# Antibody Fv designs against a Bacillaceae flavodoxin domain

## Sequences and site

The target is a flavodoxin domain-containing protein from Bacillaceae: MKALILYASASATKNTKEIARLIFEEMQASGIETDCFSIREFDELEAIKNYDIVVVGTYSWGNGRIPRQMRRLAEYFEENPDKTLVTGVFGSGDTFYPKFCGAVDEFKALLADKTNLAVTLKVELFPQERDIAKMGKFVELLKARCQSL

The starting binder is an antibody Fv: VH: DVQLQESGPSLVKPSQTLSLTCSVTGDSIINGYNSWIRKFPGNRLEYMGYVDGDGETVYNPSLKSRISITRDTSKNQYYLDLNSVTTEDTATYYCANNGLAYWGQGTLVTVSA VL: DIVLTQSPATLSVTPGNSVSLSCRASQSVSDYLHWYQQKSHESPRLLIKYASTRLSGIPSRFRGRGRGTRFRLSINSVETEDFGMYFCQQDKRDHDTFGGGTKLEIK

Co-folded model of the target and the binder:
Amino acid sequence: MKALILYASASATKNTKEIARLIFEEMQASGIETDCFSIREFDELEAIKNYDIVVVGTYSWGNGRIPRQMRRLAEYFEENPDKTLVTGVFGSGDTFYPKFCGAVDEFKALLADKTNLAVTLKVELFPQERDIAKMGKFVELLKARCQSL
Amino acid sequence: DVQLQESGPSLVKPSQTLSLTCSVTGDSIINGYNSWIRKFPGNRLEYMGYVDGDGETVYNPSLKSRISITRDTSKNQYYLDLNSVTTEDTATYYCANNGLAYWGQGTLVTVSA
Amino acid sequence: DIVLTQSPATLSVTPGNSVSLSCRASQSVSDYLHWYQQKSHESPRLLIKYASTRLSGIPSRFRGRGRGTRFRLSINSVETEDFGMYFCQQDKRDHDTFGGGTKLEIK
Repeated sequence: MKALILYASASATKNTKEIARLIFEEMQASGIETDCFSIREFDELEAIKNYDIVVVGTYSWGNGRIPRQMRRLAEYFEENPDKTLVTGVFGSGDTFYPKFCGAVDEFKALLADKTNLAVTLKVELFPQERDIAKMGKFVELLKARCQSL
Repeated sequence: DVQLQESGPSLVKPSQTLSLTCSVTGDSIINGYNSWIRKFPGNRLEYMGYVDGDGETVYNPSLKSRISITRDTSKNQYYLDLNSVTTEDTATYYCANNGLAYWGQGTLVTVSA
Repeated sequence: DIVLTQSPATLSVTPGNSVSLSCRASQSVSDYLHWYQQKSHESPRLLIKYASTRLSGIPSRFRGRGRGTRFRLSINSVETEDFGMYFCQQDKRDHDTFGGGTKLEIK
């Protein structure tokens, strides 16, 4: 099985990028061949069809909406439903804002409707030791879903 | 408290490059999209493009051959260069960020021989 | 380009009355549509983001509605400080576009 991680990050602290890195390491440790790209590096979205697992990483700003960088990816899933594709969503947010990780919730609703969504993970700001433990479970759930078909 | 201020020449000759600076205080430009917008005589607004916190750009296609938006994170500034200007580029130029929630006060640039 | 068409071009109103401004998109923008006010010699001011969410400090008499291709900005009980230009703007993806504006003026 082959996995793809696509993420967007917007701040100097790179919270979403760090979460993507940790999940990538966990997938490799679990024996899953994995590619990991910033959404800006992934030009041709049709290449998503080459993967068994796709993981979406997004940040959320103030009102909890899908950020501009990720909107073309959201449109791709709207237009290309595939219930055989196992998906996951992760992201970072700031509880200071009313809609903590609202972009994760928006992608969750989309991917649950259009794909075989297995798991979501919300992290407050920079990932901590308690969040790292959840990343092992996140990958385990993706792998199990893909194996069950 | 986020504040933006445009600076640069108020008069540019045709065929030259219009160059403007946006100085930002109260937040770092690495935390979002840093945009340029212009307002023509007759109250028409045109979005010109942005540079984000990672240095990636998106430009209005009508300007793509002539526009460059850059930044200097150490100065917390971002810049507009518009090449080969004509009198049709006469406008008030604004910088804006955070989903266009914060705007500079604008600077009128006249392109005239 | 996504074209935003605002109507009417000019709206004359007596203070205290209510008005509704229209913005139509040439293709769906979902709710990625935003409303701005611009008074003479001032910068644009964001009033409503994502079709219906007022920014902090914006009076409740301003109300946005719509999704897809049809949007409205309502101002209940117009006050004298409300006169000026109103613009819609979309940022669904690619580059933003603005509508041509509606001038709200005293009747």

The site combines target loop residues (A10, S11, A12, K14, Y59, W61, R65, I66) with helical ones (R40, R68, Q69, R71, A74, E75, E79, E106). At the start, the heavy chain reaches mainly A12, K14, R40, Y59, W61 and R68, and the light chain R65, R68, R71 and E75. Numbering is sequential along each chain. All structures and binding outcomes are computed, and none is measured.

## CDR-H1 and the target loops

In the heavy-chain N31D design, predicted recognition of the target is greatly improved over the start. The asparagine only grazes target S11 and W61, whereas the aspartate hydrogen-bonds to the backbone of S11 and A12. Heavy-chain D54 also gains a hydrogen bond to target S11. A carboxylate is a good acceptor for backbone NH groups, which probably explains the gain. This design becomes the current lead.

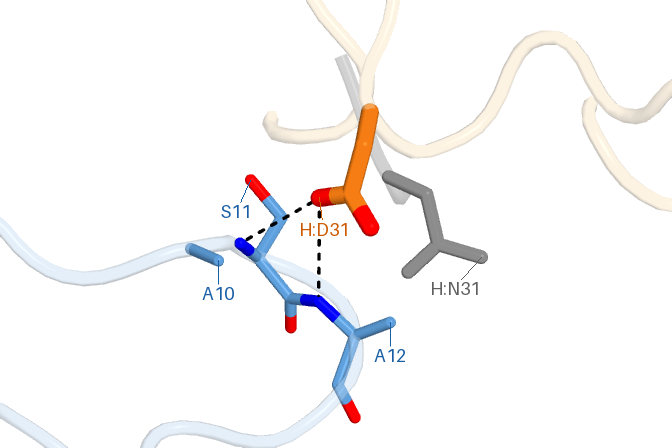
Heavy-chain N31D beside target A10, S11 and A12, with the old side chain gray, the new one orange and target residues blue. Here and below, any dashes link polar atoms that lie close in one sampled model; the text goes by what most predictions agree on, which may be fewer bonds.

If heavy-chain I30A/G32D with light-chain D94S is tested, it is expected to come out far behind the current lead. In the lead, these positions respectively pack on target A12, skim W61 and make a backbone hydrogen bond with R68. The mutant cannot be placed reliably, so the loss cannot be traced to any one mutation.

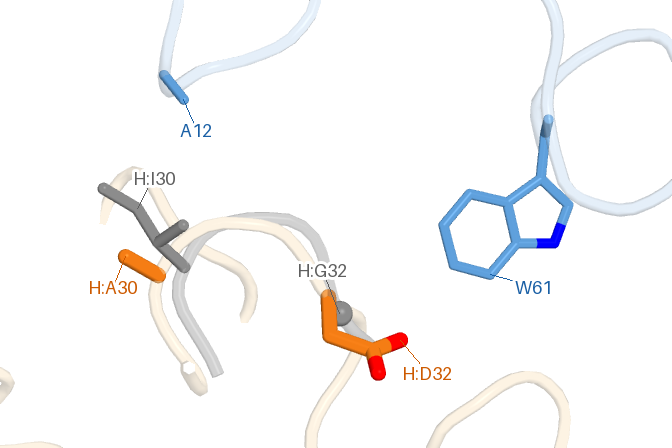
Heavy-chain I30A/G32D laid onto the earlier pose, with target A12 and W61.

With heavy-chain G32D/G53S and light-chain H95T in place, the binder roughly matches the current lead in predicted binding. Heavy-chain position 32 still skims target W61, position 53 shifts its faint contact from S11 to S9 and A10, and light-chain position 95 loses a marginal contact with R68. Heavy-chain Y33 gains a hydrogen bond to target Q69 while D54 loses its bond to S11, changes that may cancel. The lead is unchanged.

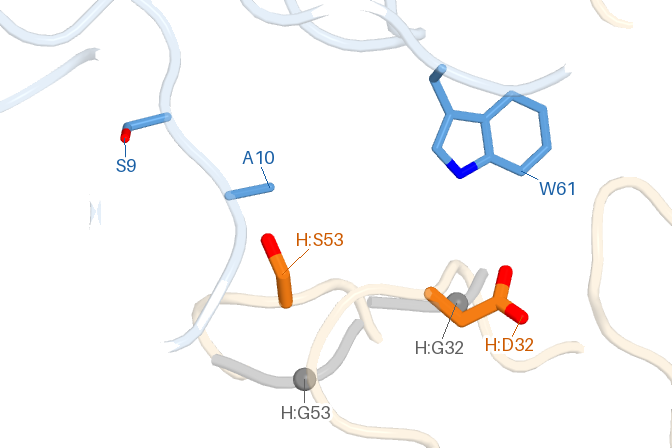
Heavy-chain G32D/G53S near target S9, A10 and W61.

For heavy-chain Y33F, the result is that predicted binding deteriorates sharply. The tyrosine packs on target W61 and R68 and hydrogen-bonds to the R68 backbone. Phenylalanine keeps the ring but lacks the hydroxyl, and the model finds no dependable complex. That hydrogen bond may matter in this particular lead, which keeps its tyrosine.

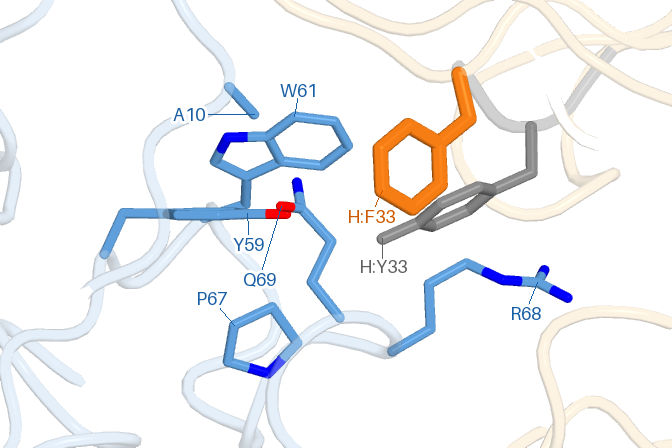
Heavy-chain Y33F among target Y59, W61, R68 and Q69.

## CDR-L3 and CDR-H3

The light-chain R93G design is modelled as a looser binder than the current lead. The arginine forms a salt bridge with target E75 and a backbone hydrogen bond with R68, while glycine makes no lasting contact. Light-chain K92 takes over the pairing with E75, and heavy-chain G53 gains a backbone hydrogen bond to target S11, but heavy-chain D31 loses its own bond to S11. The replacements apparently fall short, and the arginine stays.

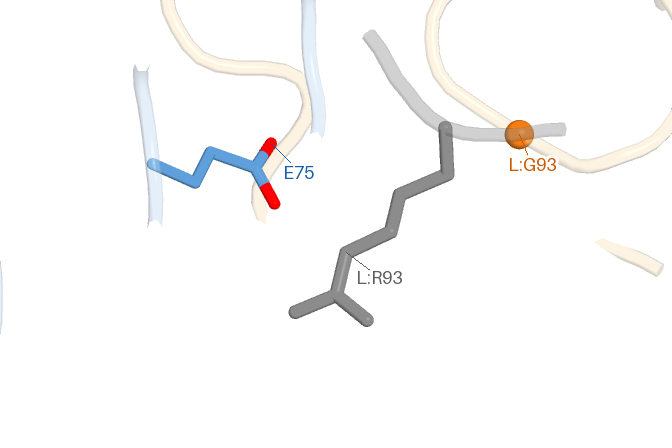
Light-chain R93G beside target E75.

Heavy-chain N98P/A101E with light-chain L55E is predicted to improve affinity for the target. None of the original residues holds a steady contact. Both new CDR-H3 residues lightly touch target W61, and light-chain E55 stays out of contact. Elsewhere, heavy-chain I30 now packs on target S11 and heavy-chain Y33 hydrogen-bonds to Q69. The benefit may be indirect, perhaps through loop shape, and no single mutation can be credited. All three pass into the current lead.

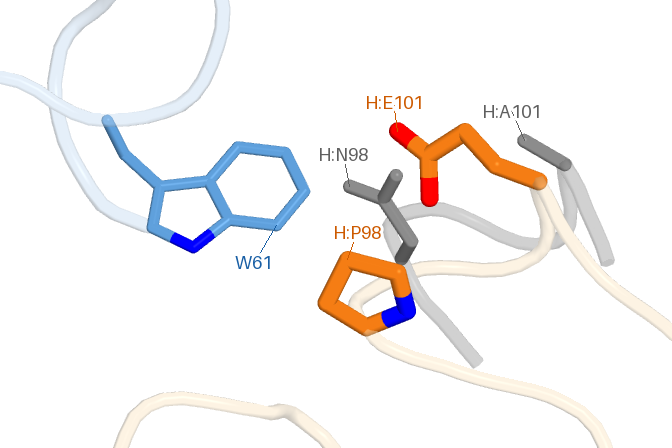
Heavy-chain N98P/A101E next to target W61.

## Light-chain Y32 and the surrounding loops

In the light-chain Y32Q design, predicted recognition is poorer than in the current lead. The tyrosine packs on target R71, and glutamine keeps no steady contact. Heavy-chain Y33 gains packing on target Q69, while heavy-chain I30 loses it on S11. An aromatic ring offers arginine a broad, flat surface, and its removal is the likely cost. The tyrosine is retained.

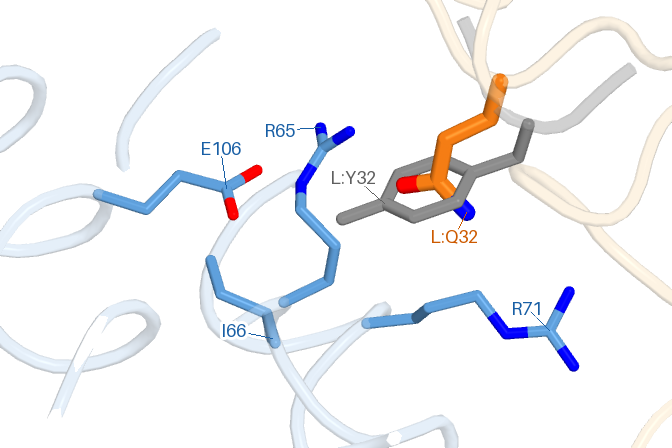
Light-chain Y32Q with target R65, I66, R71 and E106.

Light-chain D31S/Y32L/K92Q should, by the prediction, fall far behind the current lead. It removes the aspartate that forms a salt bridge with target R65, the ring against R71 and a lysine at the margin of R71 and E75. No trustworthy pose emerges. Losing the partners of two target arginines at once is a plausible cause.

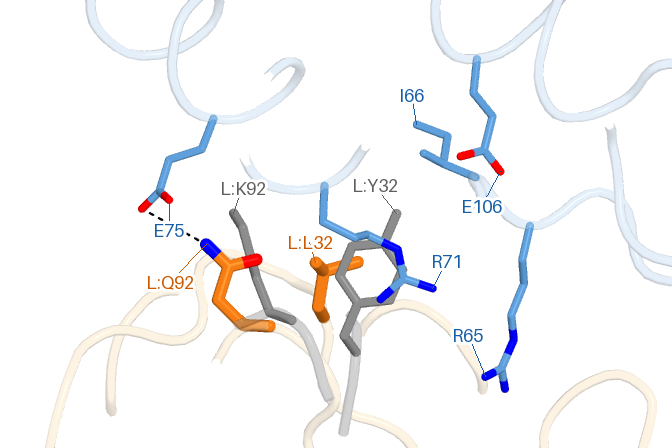
Light-chain Y32L/K92Q near target R65, R71, E75 and E106.

With heavy-chain D31I and light-chain Y32H/K92R in place, the binder underperforms the current lead by a wide predicted margin. Isoleucine cannot reproduce the aspartate's hydrogen bonds to the backbone of target S11 and A12, and histidine offers R71 a smaller ring. K92R preserves the charge. The placement of the mutant is uncertain, and the individual effects are unresolved.

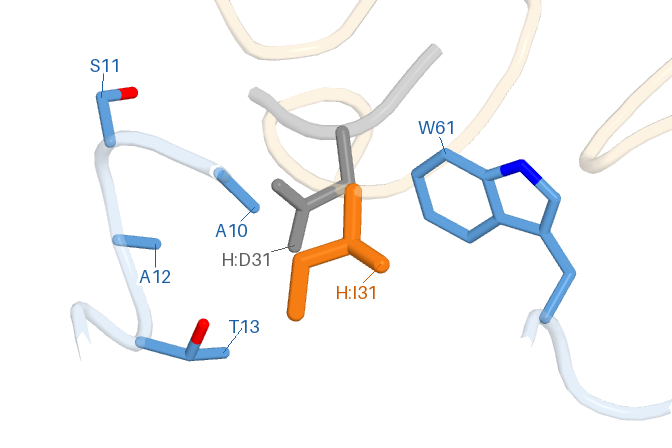
Heavy-chain D31I beside target A10, S11, A12, T13 and W61.

The outcome for heavy-chain G53R/D54K with light-chain Y32W is a steep drop in predicted binding, with no reliable complex. In the lead, heavy-chain G53 lies at the edge of target S11, and D54 hydrogen-bonds to S11 and pairs with K14. Two positive side chains here would probably be repelled by target K14 and R40. The effect of the larger ring at target R71 cannot be judged separately.

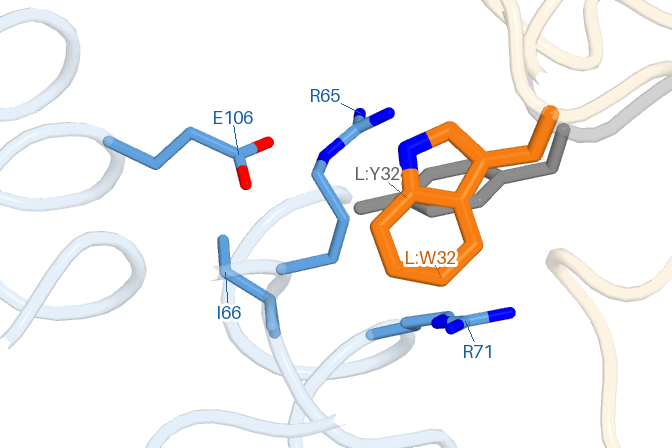
Light-chain Y32W laid onto the earlier pose, with target R65, I66, R71 and E106.

The design combining heavy-chain Y33L with light-chain Y32Q/Y50P is computed to bind far more loosely than the current lead. It removes three tyrosines: the heavy-chain one against target W61, R68 and Q69, and the light-chain pair against R71 and R65. The model cannot settle on a pose. Y32Q is already unfavorable alone, and losing the other rings probably compounds its effect.

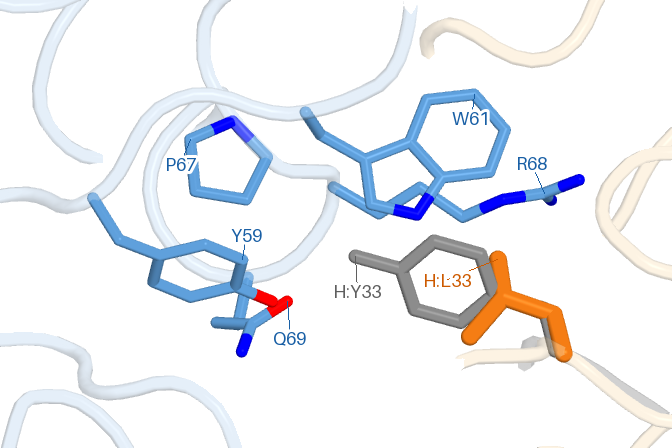
Heavy-chain Y33L laid onto the earlier pose, with target Y59, W61, R68 and Q69.

## Heavy-chain position 33 and the target helices

Heavy-chain Y33F with light-chain K92M/D94G is predicted to improve affinity over the current lead. The phenylalanine gives up the hydrogen bonds to target R68 and Q69 but packs on both and on W61. The methionine brushes target A74 in addition to R71 and E75, and the glycine drops a faint contact with R68. Light-chain R93 gains a salt bridge with target E79, and heavy-chain D54 packs on S11. Against this, heavy-chain D52 loses its salt bridge with target R40, and light-chain D31 approaches the like-charged E106.

Y33F alone is strongly unfavorable in the earlier lead, so the need for the hydroxyl appears to depend on the rest of the binder. The contacts do not show which change makes it dispensable. This design becomes the current lead.

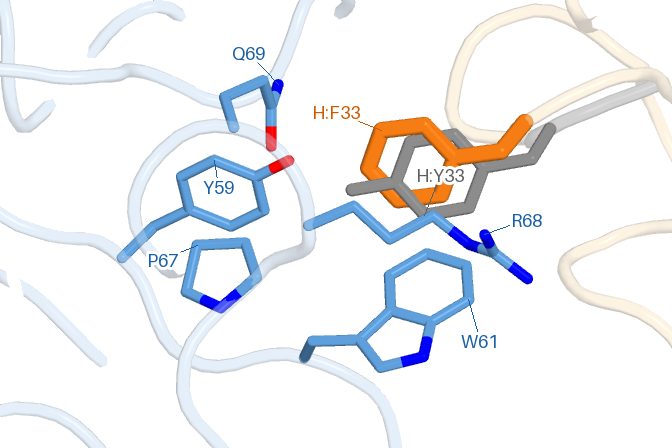
Heavy-chain Y33F with target Y59, W61, P67, R68 and Q69.

In the light-chain M92K/R93G/G94D design, modelled recognition is poorer than in the current lead. The restored lysine packs on and pairs with target E75, and the restored aspartate makes a backbone hydrogen bond with R68. However, glycine only grazes R68, where the arginine bridged both E75 and E79. Light-chain Y32 also loses a hydrogen bond to target E106, and light-chain D91 its packing on R68, although the like-charge contact at E106 is relieved. As with R93G alone, the neighboring lysine seems an incomplete substitute, and the lead stands.

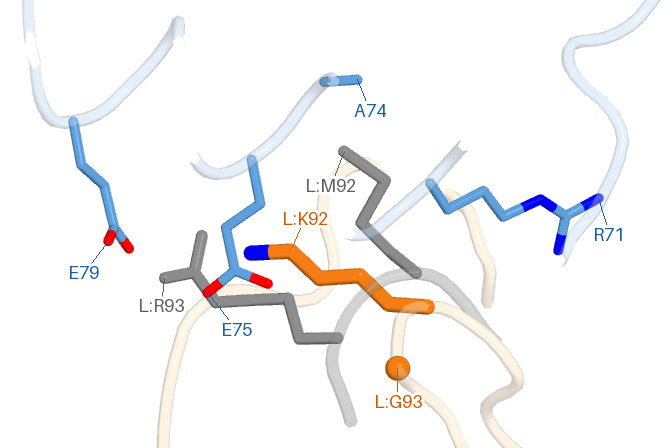
Light-chain M92K/R93G facing target R71, A74, E75 and E79.

Heavy-chain F33K/P98F/G99L is expected to land far behind the current lead, and its pose is unreliable. In the lead, all three residues lie against or close to target W61. Lysine would bring a positive charge near target R68, and the two bulkier CDR-H3 residues may crowd the tryptophan.

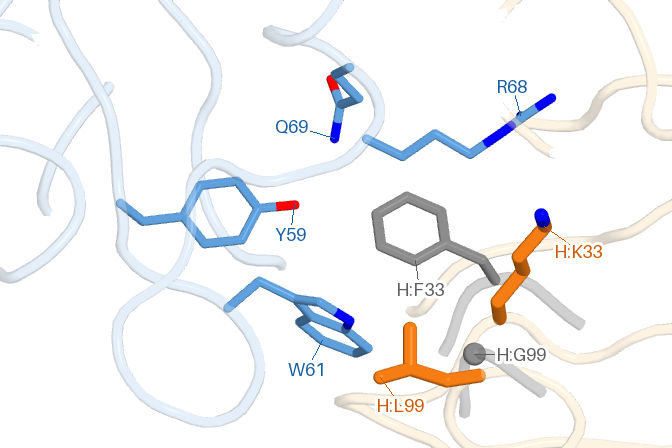
Heavy-chain F33K/G99L near target Y59, W61, R68 and Q69.

## The heavy-chain loops and the basic residues of the target

With heavy-chain G53S/G99F and light-chain D31W in place, the binder is predicted to underperform the current lead severely. No credible complex is obtained. Because G53S appears earlier in a neutral design, the likelier causes are a large ring replacing the glycine near target W61 and R68, and the loss of the light-chain salt bridge with R65.

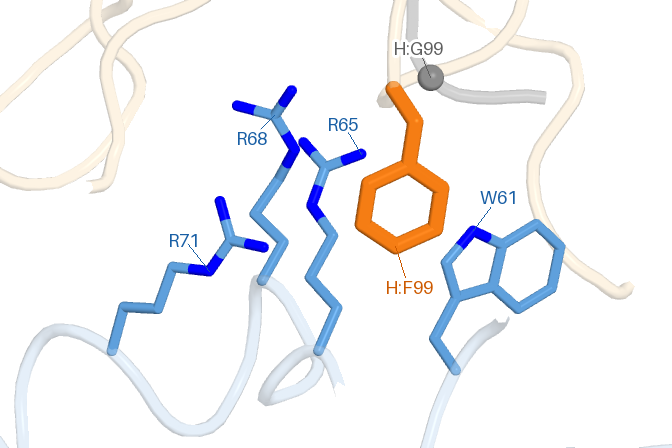
Heavy-chain G99F among target W61, R65, R68 and R71.

For heavy-chain I30V, predicted binding holds about steady. Valine packs on target S11 and A12 as isoleucine does, suggesting that either branched side chain covers this patch. The current lead keeps isoleucine.

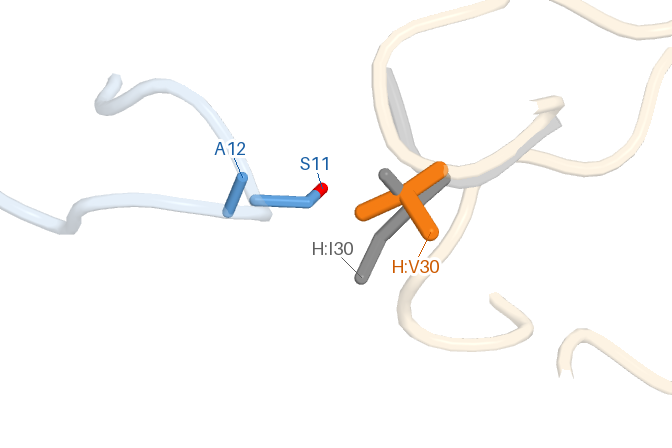
Heavy-chain I30V against target S11 and A12.

Heavy-chain Y50F/D54Y with light-chain D91Y gives a binder modelled as far looser than the current lead, with no dependable pose. Heavy-chain Y50 only skims target R68, but both aspartates are well connected. Heavy-chain D54 hydrogen-bonds to target S11 and pairs with K14 and R40, while light-chain D91 pairs with R68 and R71. Replacing these charges with bulky neutral rings probably accounts for much of the loss.

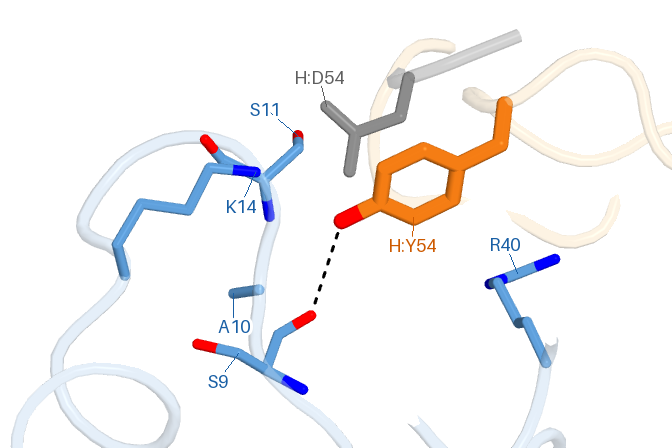
Heavy-chain D54Y with target S9, A10, S11, K14 and R40.

## The resulting interface

The best design overall carries heavy-chain N31D/Y33F/N98P/A101E and light-chain L55E/K92M/D94G. Its interface is modelled with confidence, and its predicted binding is far better than that of the start.

Its sequence is: VH: DVQLQESGPSLVKPSQTLSLTCSVTGDSIIDGFNSWIRKFPGNRLEYMGYVDGDGETVYNPSLKSRISITRDTSKNQYYLDLNSVTTEDTATYYCANPGLEYWGQGTLVTVSA VL: DIVLTQSPATLSVTPGNSVSLSCRASQSVSDYLHWYQQKSHESPRLLIKYASTRESGIPSRFRGRGRGTRFRLSINSVETEDFGMYFCQQDMRGHDTFGGGTKLEIK

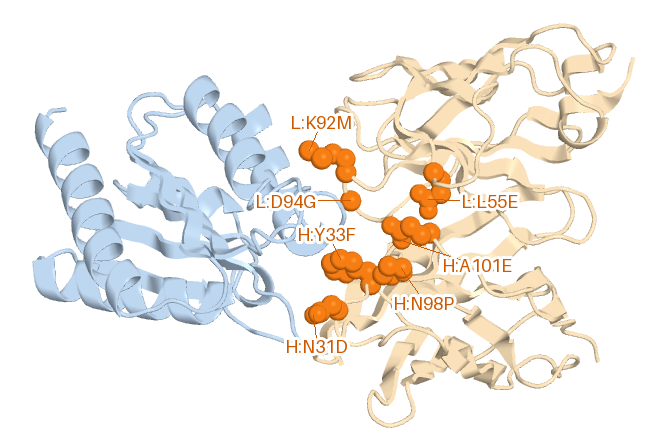
The final complex, with the target pale blue, the binder pale orange and side chains that differ from the start as orange spheres.

## What the target favors

The predictions favor acidic residues across the basic part of the site. Heavy-chain D54 pairs with target K14 and R40, and heavy-chain E56 with R40. Light-chain D31 meets target R65, D91 meets R68 and R71, and D96 meets R68. The clearest single gain is aspartate at heavy-chain position 31, facing the backbone of target S11 and A12. The acidic target pair E75 and E79 instead favors arginine at light-chain position 93.

Packing is best supplied by tyrosines at light-chain positions 32 and 50, against target R71 and R65, and by isoleucine or valine at heavy-chain position 30. Target W61 is covered by heavy-chain P98 and an aromatic ring at heavy-chain position 33, where phenylalanine is favored only alongside other mutations.

The predictions argue against removing light-chain Y32 or R93. With less certainty, since these mutations occur only in combinations, they also disfavor replacing the contacting aspartates, placing positive charge near target K14, R40 or R68, and adding bulk at heavy-chain G99.